Notebook: nanobody variants against the biotin carboxyl carrier protein of Klebsiella pneumoniae acetyl-CoA carboxylase

The most distinctive residue of this site is a lysine held between two methionines, the lysine to which the carrier protein's biotin is attached. Around it lie more lysines, a greasy patch of methionine, isoleucine and proline, and a tight turn containing a glycine. A binder here meets positive charge and oily surface side by side. The target is the biotin carboxyl carrier protein subunit of acetyl-CoA carboxylase, and the sequence used may be one domain of it.

Target sequence: MSEVKSKVPGVVDEVKAAVGDKIEKGQPIVILEAMKMKMPVASPEAGVLKSLEVNAGDRVNPGMVLFEIAAE

The binder is a nanobody, a single antibody domain that reaches its target mainly through three loops, CDR1, CDR2 and CDR3. Its residues are numbered sequentially along the chain shown.

Starting nanobody: QVQLQESGGGLVQAGGSLRLSCAASGSTDSIYEYGWYRQAPGKLRELVAAITSSGYTFYADSVKGRFTISRDNAKNTVYLQMNSLKAEDTAVYYCNADAYSGGEFYDYWGQGTQVTVSS

Backbone model:
């Protein structure tokens, strides 16, 4: 189980997967907009998207959990 | 323990091309995303392009259509093909790798390579 957290303050621009989806290592799950820059947040491991803690438009701060991956 | 070494920087005329390389060594299997960042004097470091282990690519709006990120998995090397270069592309370019191993996240950086675009 990995908890993927934001490294930066920003706004969620896009959510690219749904809870229950099978996820590949390196699959982008969330796109953040921080300081007018769009940044992908990819899954660190293959597995299943266990939880999704944010929606498009949500404001995030460093350390906030964005999503969790249940490892295969 | 990942080491990143950039190469391919230099001086080029506006409109020209360069290809940057980033060779990764060490625990490269733990890497799930590579990125190219750049930093011009007096500016913040910015993401230019990223490529993930699943092959997804991402580009800053300022370089879309001009720059292409790619990788050669057999060589553990990531490339940035930079075409139609402009003076505003002048910066130090840094290779970055995000890794996950043993339940922990790691962030690795190269030393940087200078790109100078003369107009």
């Amino acid at each position: 189980m990995s908890e993927v957290k934001s490294k930066v303050p920003g706004v969620v621009d896009e959510v690219k997967a749904a809870v229950g989806d099978k996820i590949e290592k390196g699959q982008p799950i969330v796109i953040l907009e921080a300081m007018k820059m769009k940044m992908p947040v990819a899954s660190p491991e293959a597995g299943v998207l266990k939880s999704l803690e944010v929606n498009a438009g949500d404001r995030v701060n460093p350390g906030m959990v964005l999503f969790e991956i249940a490892a295969e | 323990q990942v080491q990143l070494q950039e190469s391919g920087g230099g001086l080029v005329q506006a409109g020209g091309s360069l290809r940057l390389s980033c060779a990764a060594s060490g625990s490269t299997d733990s890497i799930y995303e590579y990125g190219w960042y750049r930093q011009a004097p007096g500016k913040l470091r910015e993401l230019v392009a990223a490529i993930t282990s699943s092959g997804y690519t991402f580009y800053a709006d300022s370089v879309k259509g001009r720059f292409t990120i790619s990788r050669d998995n057999a060589k553990n090397t990531v490339y940035l093909q930079m075409n139609s270069l402009k003076a505003e592309d002048t910066a130090v370019y840094y290779c970055n790798a995000d890794a996950y191993s043993g339940g922990e996240f790691y962030d690795y950086w190269g030393q940087g390579t200078q790109v100078t675009v003369s107009s």

All structures and outcomes below are computed by a prediction model; no experiment has tested them.

The distinctive lysine is target Lys36. In the starting model, CDR1 of the nanobody lies by target Lys25, where the backbones of Asp29 and Ile31 hydrogen-bond and the ring of Tyr32 rests, reaching on to Ala42, Ser43 and Pro44. In CDR2, the side chains of Thr52, Ser53 and Ser54 hydrogen-bond to the backbone of the turn at target Gly26, while Tyr56 and Phe58 cover Pro28, Lys38, Met39 and Pro40. In CDR3, Asp98 forms a salt bridge with target Lys7, and Tyr100 and Phe105 sit over the stretch around Pro44. This design is the first template.

Threonine 52 to arginine, in CDR2, is the first mutation. The variant ranks far lower than the template, which stays as it was. Thr52 is a small residue whose side chain hydrogen-bonds to the backbone of target Gly26 and touches that glycine. With arginine the model finds no placement it can trust, so there are no new contacts to read. A likely reason is that a long, positive side chain is too large for a spot beside a tight turn.

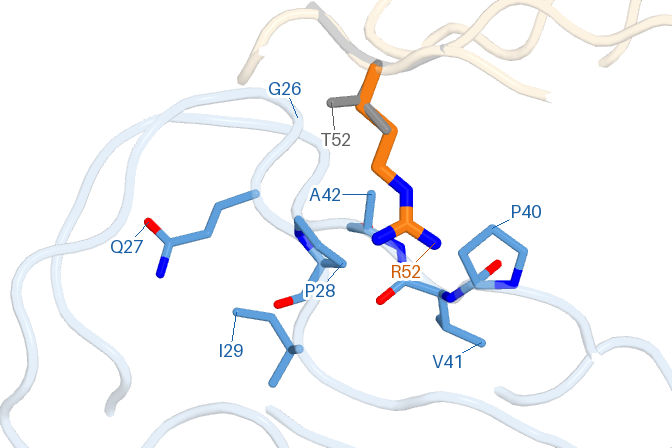
Threonine 52 to arginine beside target Gly26, Gln27, Pro28 and Ala42, with the old side chain in gray, the new one in orange and the target's residues in blue. In every panel, a dashed line is a polar contact in that particular model; the description keeps to bonds found in a majority of the models.

The next variant carries two CDR3 mutations, tyrosine 100 to glutamine and phenylalanine 105 to proline. It scores below the template, which is kept. Tyr100 covers target Ser2, Pro44 and Glu45; Gln100 hydrogen-bonds to Ser2 but keeps only Pro44 beneath it. Phe105 rests on Val4 and Pro44, and Pro105 holds neither steadily. The shared loss of aromatic surface probably matters, but the pair cannot say which mutation costs more.

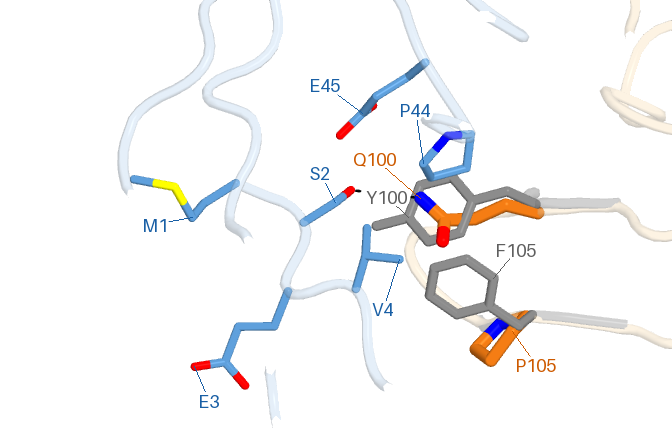
Tyrosine 100 to glutamine and phenylalanine 105 to proline, near target Ser2, Val4, Pro44 and Glu45.

Alanine 50 to leucine changes a CDR2 residue facing target Pro40. The modelled interaction gets stronger, and this variant becomes the template. Ala50 only grazes the proline, whereas Leu50 lies firmly against it. Nearby, the framework residue Leu47 gains contact with target Met37, while Tyr32 gives up Ala42. The simplest inference is that a larger greasy side chain fills space the alanine leaves open.

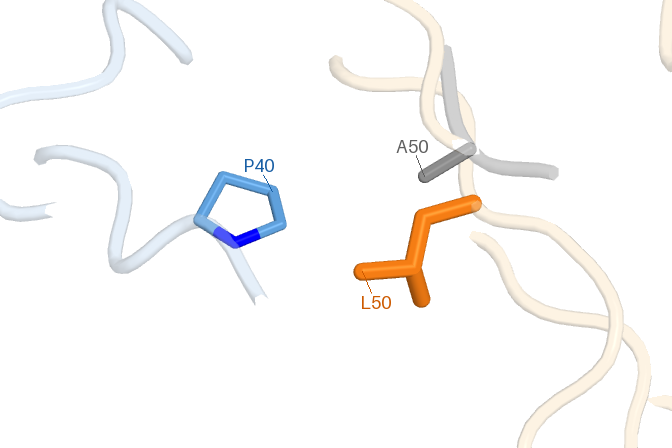
Alanine 50 to leucine, facing target Pro40.

Two mutations come together on the new template: leucine 50 back to alanine, and phenylalanine 105 to proline. Predicted affinity is far lower, and the template does not change. Leu50 had covered target Pro40 and Phe105 had covered Pro44; in the variant the complex is too uncertain for either replacement to be described. Both mutations remove greasy surface, which may be the cause, though their separate shares remain unknown.

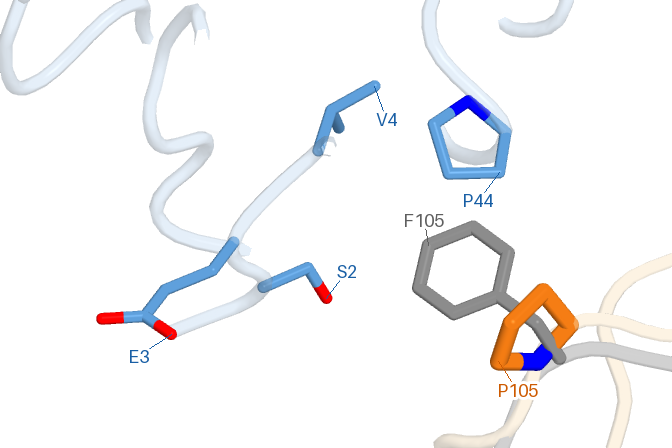
Phenylalanine 105 to proline, near target Ser2, Glu3, Val4 and Pro44.

Phenylalanine 58 to tyrosine adds one hydroxyl group to a CDR2 ring. The variant ranks lower than the template, which is retained. Phe58 rests on target Pro40. Tyr58 still does, and it also touches Lys38 and hydrogen-bonds to that lysine's backbone. On contacts alone this looks like a gain, so they do not explain the result.

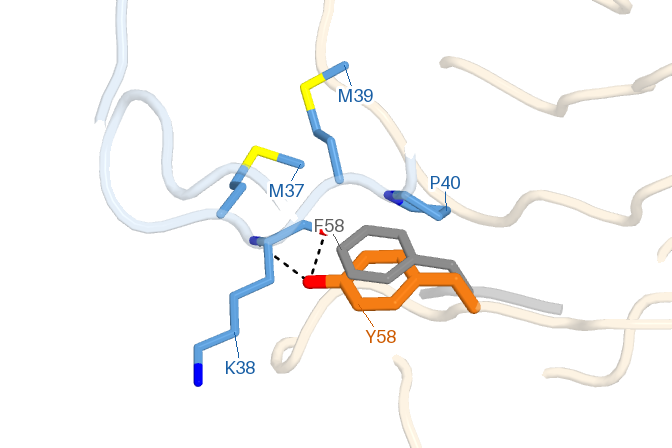
Phenylalanine 58 to tyrosine, near target Lys38, Met39 and Pro40.

Serine 30 to arginine places a positive charge at the edge of CDR1. The modelled interaction gets weaker, and the template stands. Ser30 has only slight contact with target Lys25, and Arg30 has no more. Like charges repel, so an arginine close to a lysine is a plausible handicap, even though the listed contacts do not change.

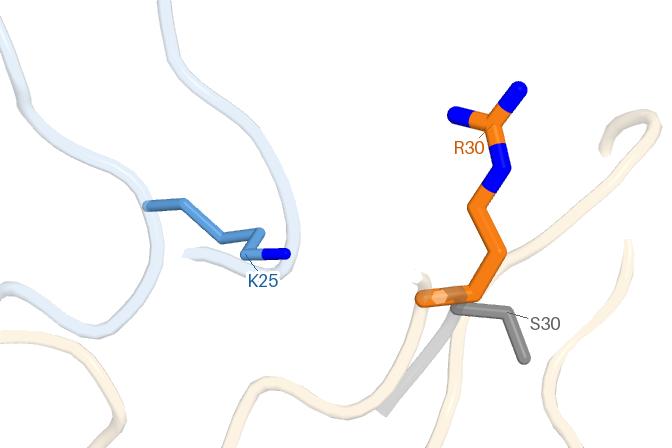
Serine 30 to arginine, near target Lys25.

Tyrosine 32 to leucine swaps a CDR1 ring for a smaller, purely greasy side chain. This variant falls far below the template, which carries on unchanged. Tyr32 bridges target Lys25 and Pro44. With leucine the predicted complex loses its definition, and no replacement contact can be named. Perhaps the broad aromatic face is needed to serve a lysine and a proline together.

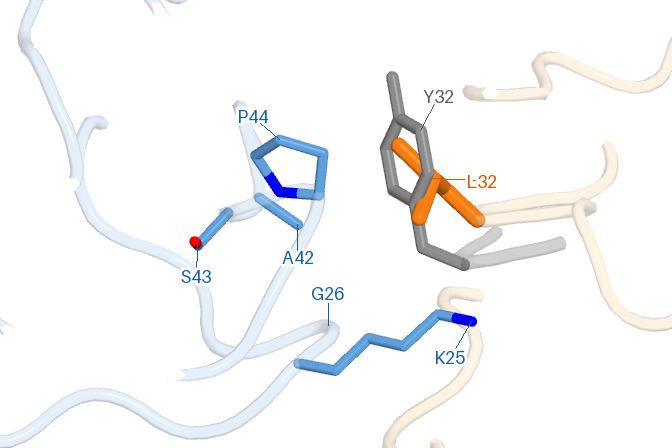
Tyrosine 32 to leucine, near target Lys25, Gly26 and Pro44.

Tyrosine 32 to proline tests the same position with a compact, rigid residue. Again the variant ranks far lower, and the template is unaltered. The ring's contacts with target Lys25 and Pro44 have no reliable successor in the model. Proline, like leucine, lacks an aromatic ring, which fits the idea that this position depends on one.

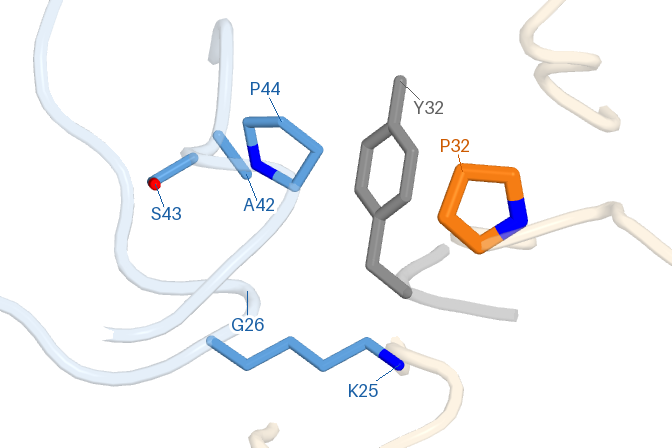
Tyrosine 32 to proline, near target Lys25, Ser43 and Pro44.

Serine 54 to threonine adds a methyl group in CDR2, by the glycine turn. The variant scores below the template, which is kept. Both side chains hydrogen-bond to the backbone of target Gly26, but Ser54 rests on Gly26 and Thr54 leans on Glu24 instead. Leu47 also loses its contact with target Met39. The extra bulk may be unwelcome in so tight a place.

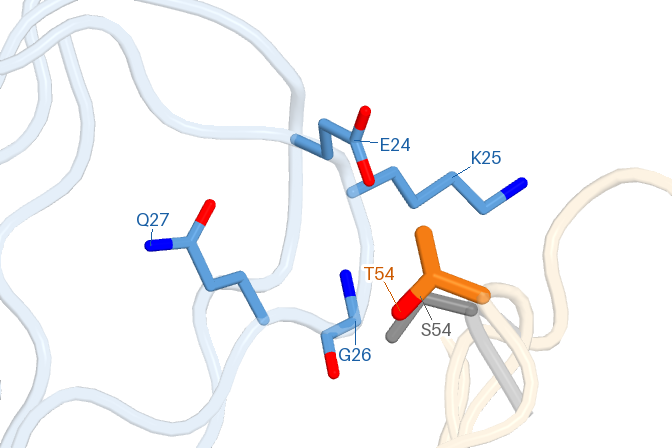
Serine 54 to threonine, near target Glu24, Lys25 and Gly26.

Serine 30 to asparagine in CDR1 is paired with serine 54 to alanine in CDR2. Together they rank higher than the template and replace it. Asn30 remains at the margin of target Lys25, much as Ser30 did. Ala54 gives up the side-chain hydrogen bond to the backbone of Gly26 but still touches that glycine. The smaller residue may sit more easily against the turn, yet the pair does not show which mutation brings the gain.

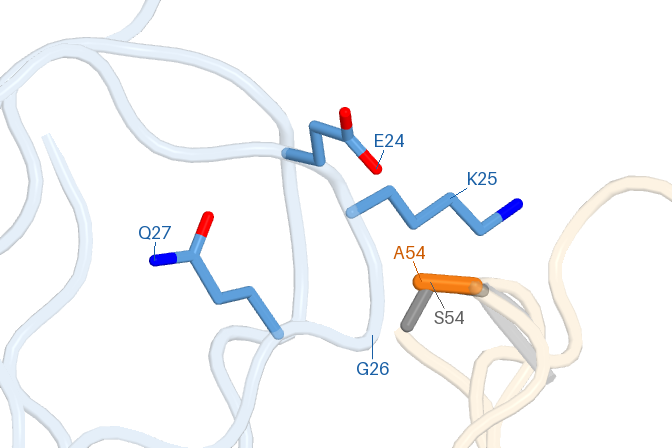
Serine 54 to alanine, near target Lys25 and Gly26.

Tyrosine 100 to proline removes the CDR3 ring. Predicted affinity is far lower, so the template remains. Tyr100 lies across target Ser2, Pro44 and Glu45, and the variant's model is too unsure to show what Pro100 does there. Proline is small and rigid and offers neither a ring nor a polar side chain, which may be why it serves this polar and greasy mixture poorly.

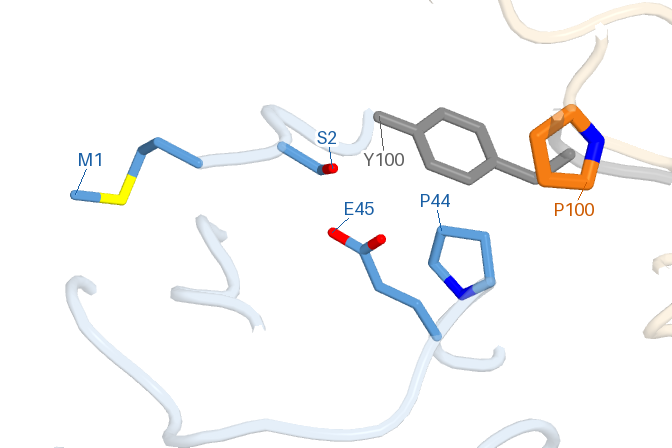
Tyrosine 100 to proline, near target Ser2, Pro44 and Glu45.

Alanine 54 to glutamate puts a longer, negative side chain by the glycine turn. The variant ranks far below the template, which is not replaced. Ala54 simply touches target Gly26; Glu54 gives no dependable arrangement. Lys25 is close, but so is Glu24, and the added length and charge plausibly do more harm than any attraction to the lysine repays.

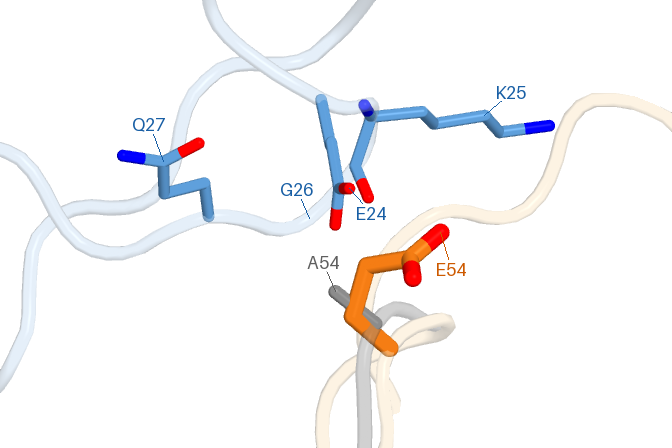
Alanine 54 to glutamate, near target Glu24, Lys25 and Gly26.

Tyrosine 32 to leucine returns, this time on a template carrying Asn30 and Ala54. The modelled interaction is again much weaker, and the template holds. Tyr32 still spans target Lys25 and Pro44 before the mutation, and leucine still leaves the complex without a clear arrangement. The repeat suggests that the need for a ring here does not depend on those two neighbouring changes.

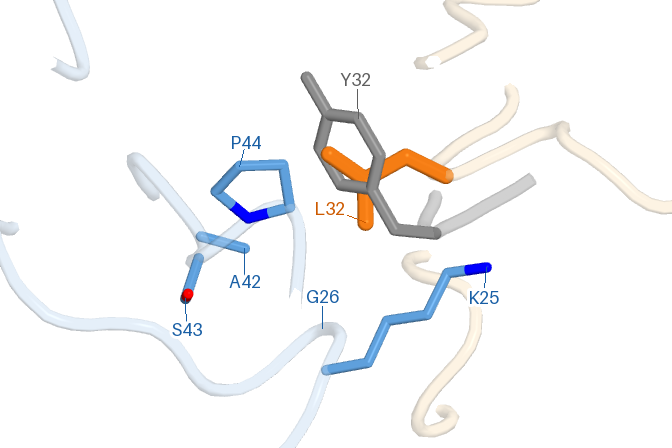
Tyrosine 32 to leucine on the later template, near target Lys25, Ala42 and Pro44.

Alanine 54 to threonine restores a hydrogen-bonding side chain by the turn. Even so, the variant ranks far lower, and the template stays in place. Ala54 touches target Gly26; Thr54 touches Glu24 as well and hydrogen-bonds to the backbone of Gly26. Meanwhile the backbone of Ile31 loses its hydrogen bond to Lys25. The bulkier residue may disturb the fit by more than its new contacts return.

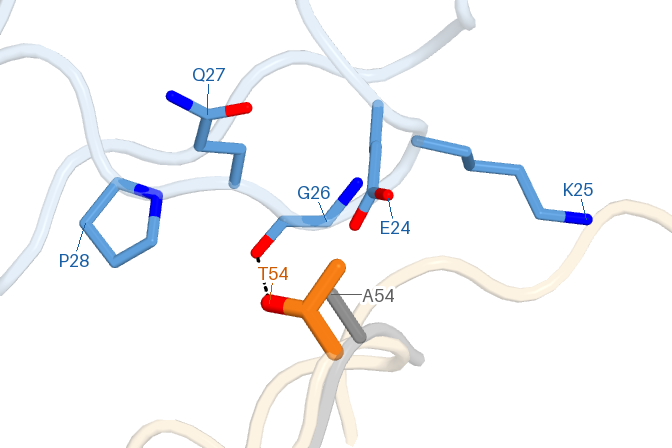
Alanine 54 to threonine, near target Glu24, Lys25 and Gly26.

Leucine 50 to phenylalanine enlarges the greasy side chain in CDR2. The variant falls far below the template, which is carried forward. Both residues cover target Pro40. Around Phe50, Glu46 gains contact with Met37 and Tyr56 with Gln27, while Leu47 loses Met37. A bulky ring may simply be too big here, pushing neighbours into less favourable places.

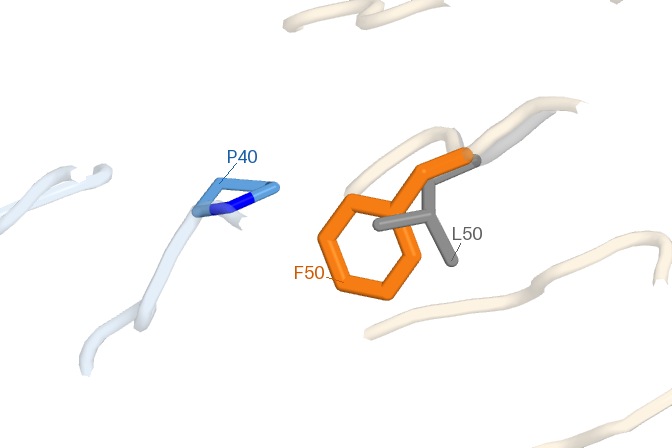
Leucine 50 to phenylalanine, facing target Pro40.

Tyrosine 56 to histidine exchanges one CDR2 ring for a smaller, more polar one. The variant ranks lower, leaving the template as it is. Both rings rest on target Pro28, so the contacts give no direct explanation. Tyrosine's larger greasy face may suit a proline better.

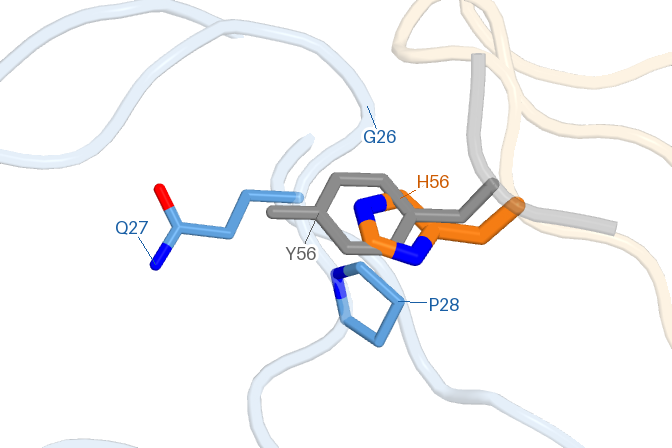
Tyrosine 56 to histidine, near target Gln27 and Pro28.

Tyrosine 100 to histidine keeps a ring in CDR3. The variant scores level with the template, which is retained. Tyr100 covers target Ser2, Pro44 and Glu45; His100 hydrogen-bonds to Ser2 and still rests on Pro44, but leaves Glu45. The new polar contact may roughly offset the lost surface.

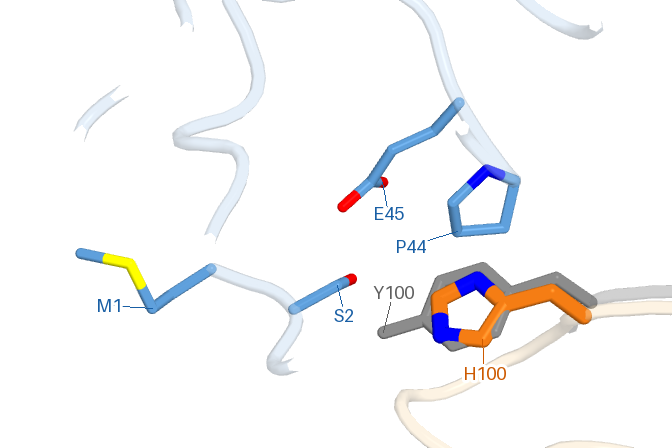
Tyrosine 100 to histidine, near target Ser2, Pro44 and Glu45.

Phenylalanine 58 to serine replaces a large CDR2 ring with a small polar side chain. The variant ranks above the template and takes its place. Phe58 covers target Pro28, Ile31 and Pro40; Ser58 drops all of these and hydrogen-bonds to the backbone of Lys38. Nearby, Tyr56 gains Ile31, Thr52 gains Ala42, and Ser53 gains a hydrogen bond to the backbone of Gly26. Tyr58 also reached the Lys38 backbone without benefit, so the smaller size, which may let neighbours settle closer, seems the likelier reason.

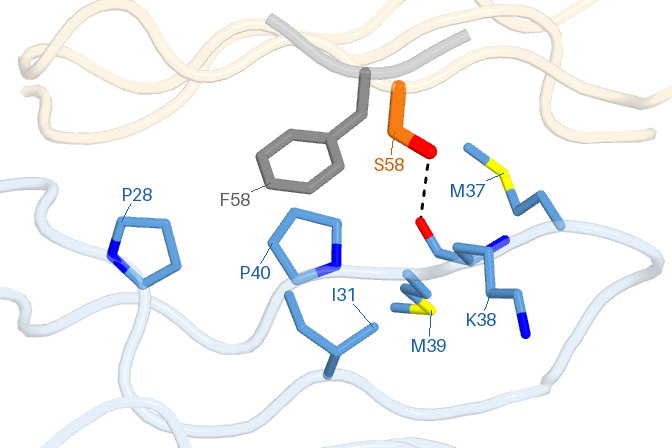
Phenylalanine 58 to serine, near target Pro28, Ile31, Lys38 and Pro40.

Tyrosine 32 to arginine puts a positive charge in place of the CDR1 ring. Predicted affinity is far lower, and the template is unchanged. Arg32 keeps target Pro44 and hydrogen-bonds to the backbone of Ala42, but its charge lies close to that of Lys7. Asp107 gains a salt bridge with Lys7, and Tyr100 gains a hydrogen bond to Ser2 but loses Glu45. The backbone hydrogen bonds from Ile31 to Lys25 and between Asp61 and Lys36 disappear. Repulsion between like charges, with the ring gone, is a reasonable explanation.

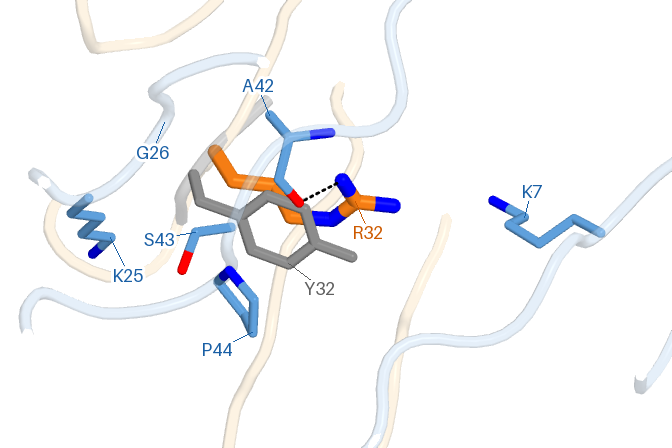
Tyrosine 32 to arginine, near target Lys7, Lys25, Ala42 and Pro44.

The best design overall is therefore the template carrying Asn30, Leu50, Ala54 and Ser58. It ranks far above the starting nanobody, and its predicted interface is confident.

Final nanobody: QVQLQESGGGLVQAGGSLRLSCAASGSTDNIYEYGWYRQAPGKLRELVALITSAGYTSYADSVKGRFTISRDNAKNTVYLQMNSLKAEDTAVYYCNADAYSGGEFYDYWGQGTQVTVSS

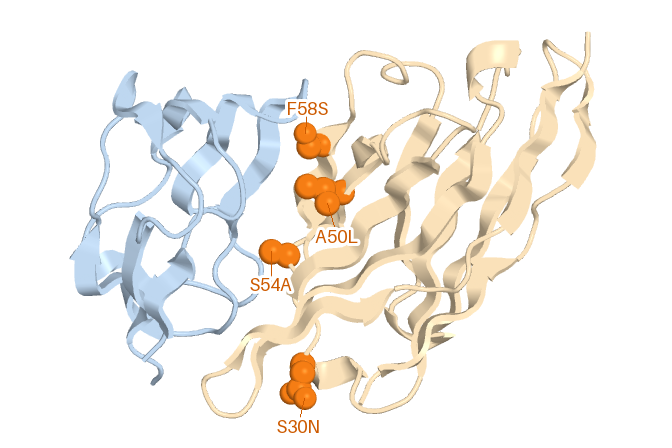
The whole modelled complex, with the target in pale blue, the nanobody in pale orange and the side chains that differ from the start as orange spheres.

What the predictions favor at this site is a nanobody that keeps its aromatic anchors and stays small beside the turn. Position 32 favors tyrosine between target Lys25 and Pro44: leucine, proline and arginine all rank far lower. Position 100 favors a ring near Ser2 and Pro44; tyrosine and histidine are level, proline is far worse, and glutamine is worse in a pair that leaves its own share unclear. Phe105 rests on Pro44, but its change to proline is only ever seen alongside another mutation, so its importance is likely rather than shown. Position 56 favors tyrosine over histidine against Pro28.

By target Gly26, the predictions favor small side chains. Thr52 is preferred to arginine, and at position 54 threonine and glutamate both do worse than the residue they replace. Alanine there arrives together with Asn30, so its own benefit is unproven. Facing Pro40, a medium-sized greasy residue looks best at position 50: leucine improves on alanine, and phenylalanine is far worse. At position 58, small, polar serine outranks phenylalanine, while tyrosine does not.

Added positive charge is best avoided: arginine ranks lower at positions 30, 32 and 52, in a site rich in lysines. The salt bridge from Asp98 to target Lys7 suits that charge and persists in the final model, though no variant tests it. The same holds for the backbone hydrogen bonds of Asp29 and Ile31 to Lys25, which seem worth preserving.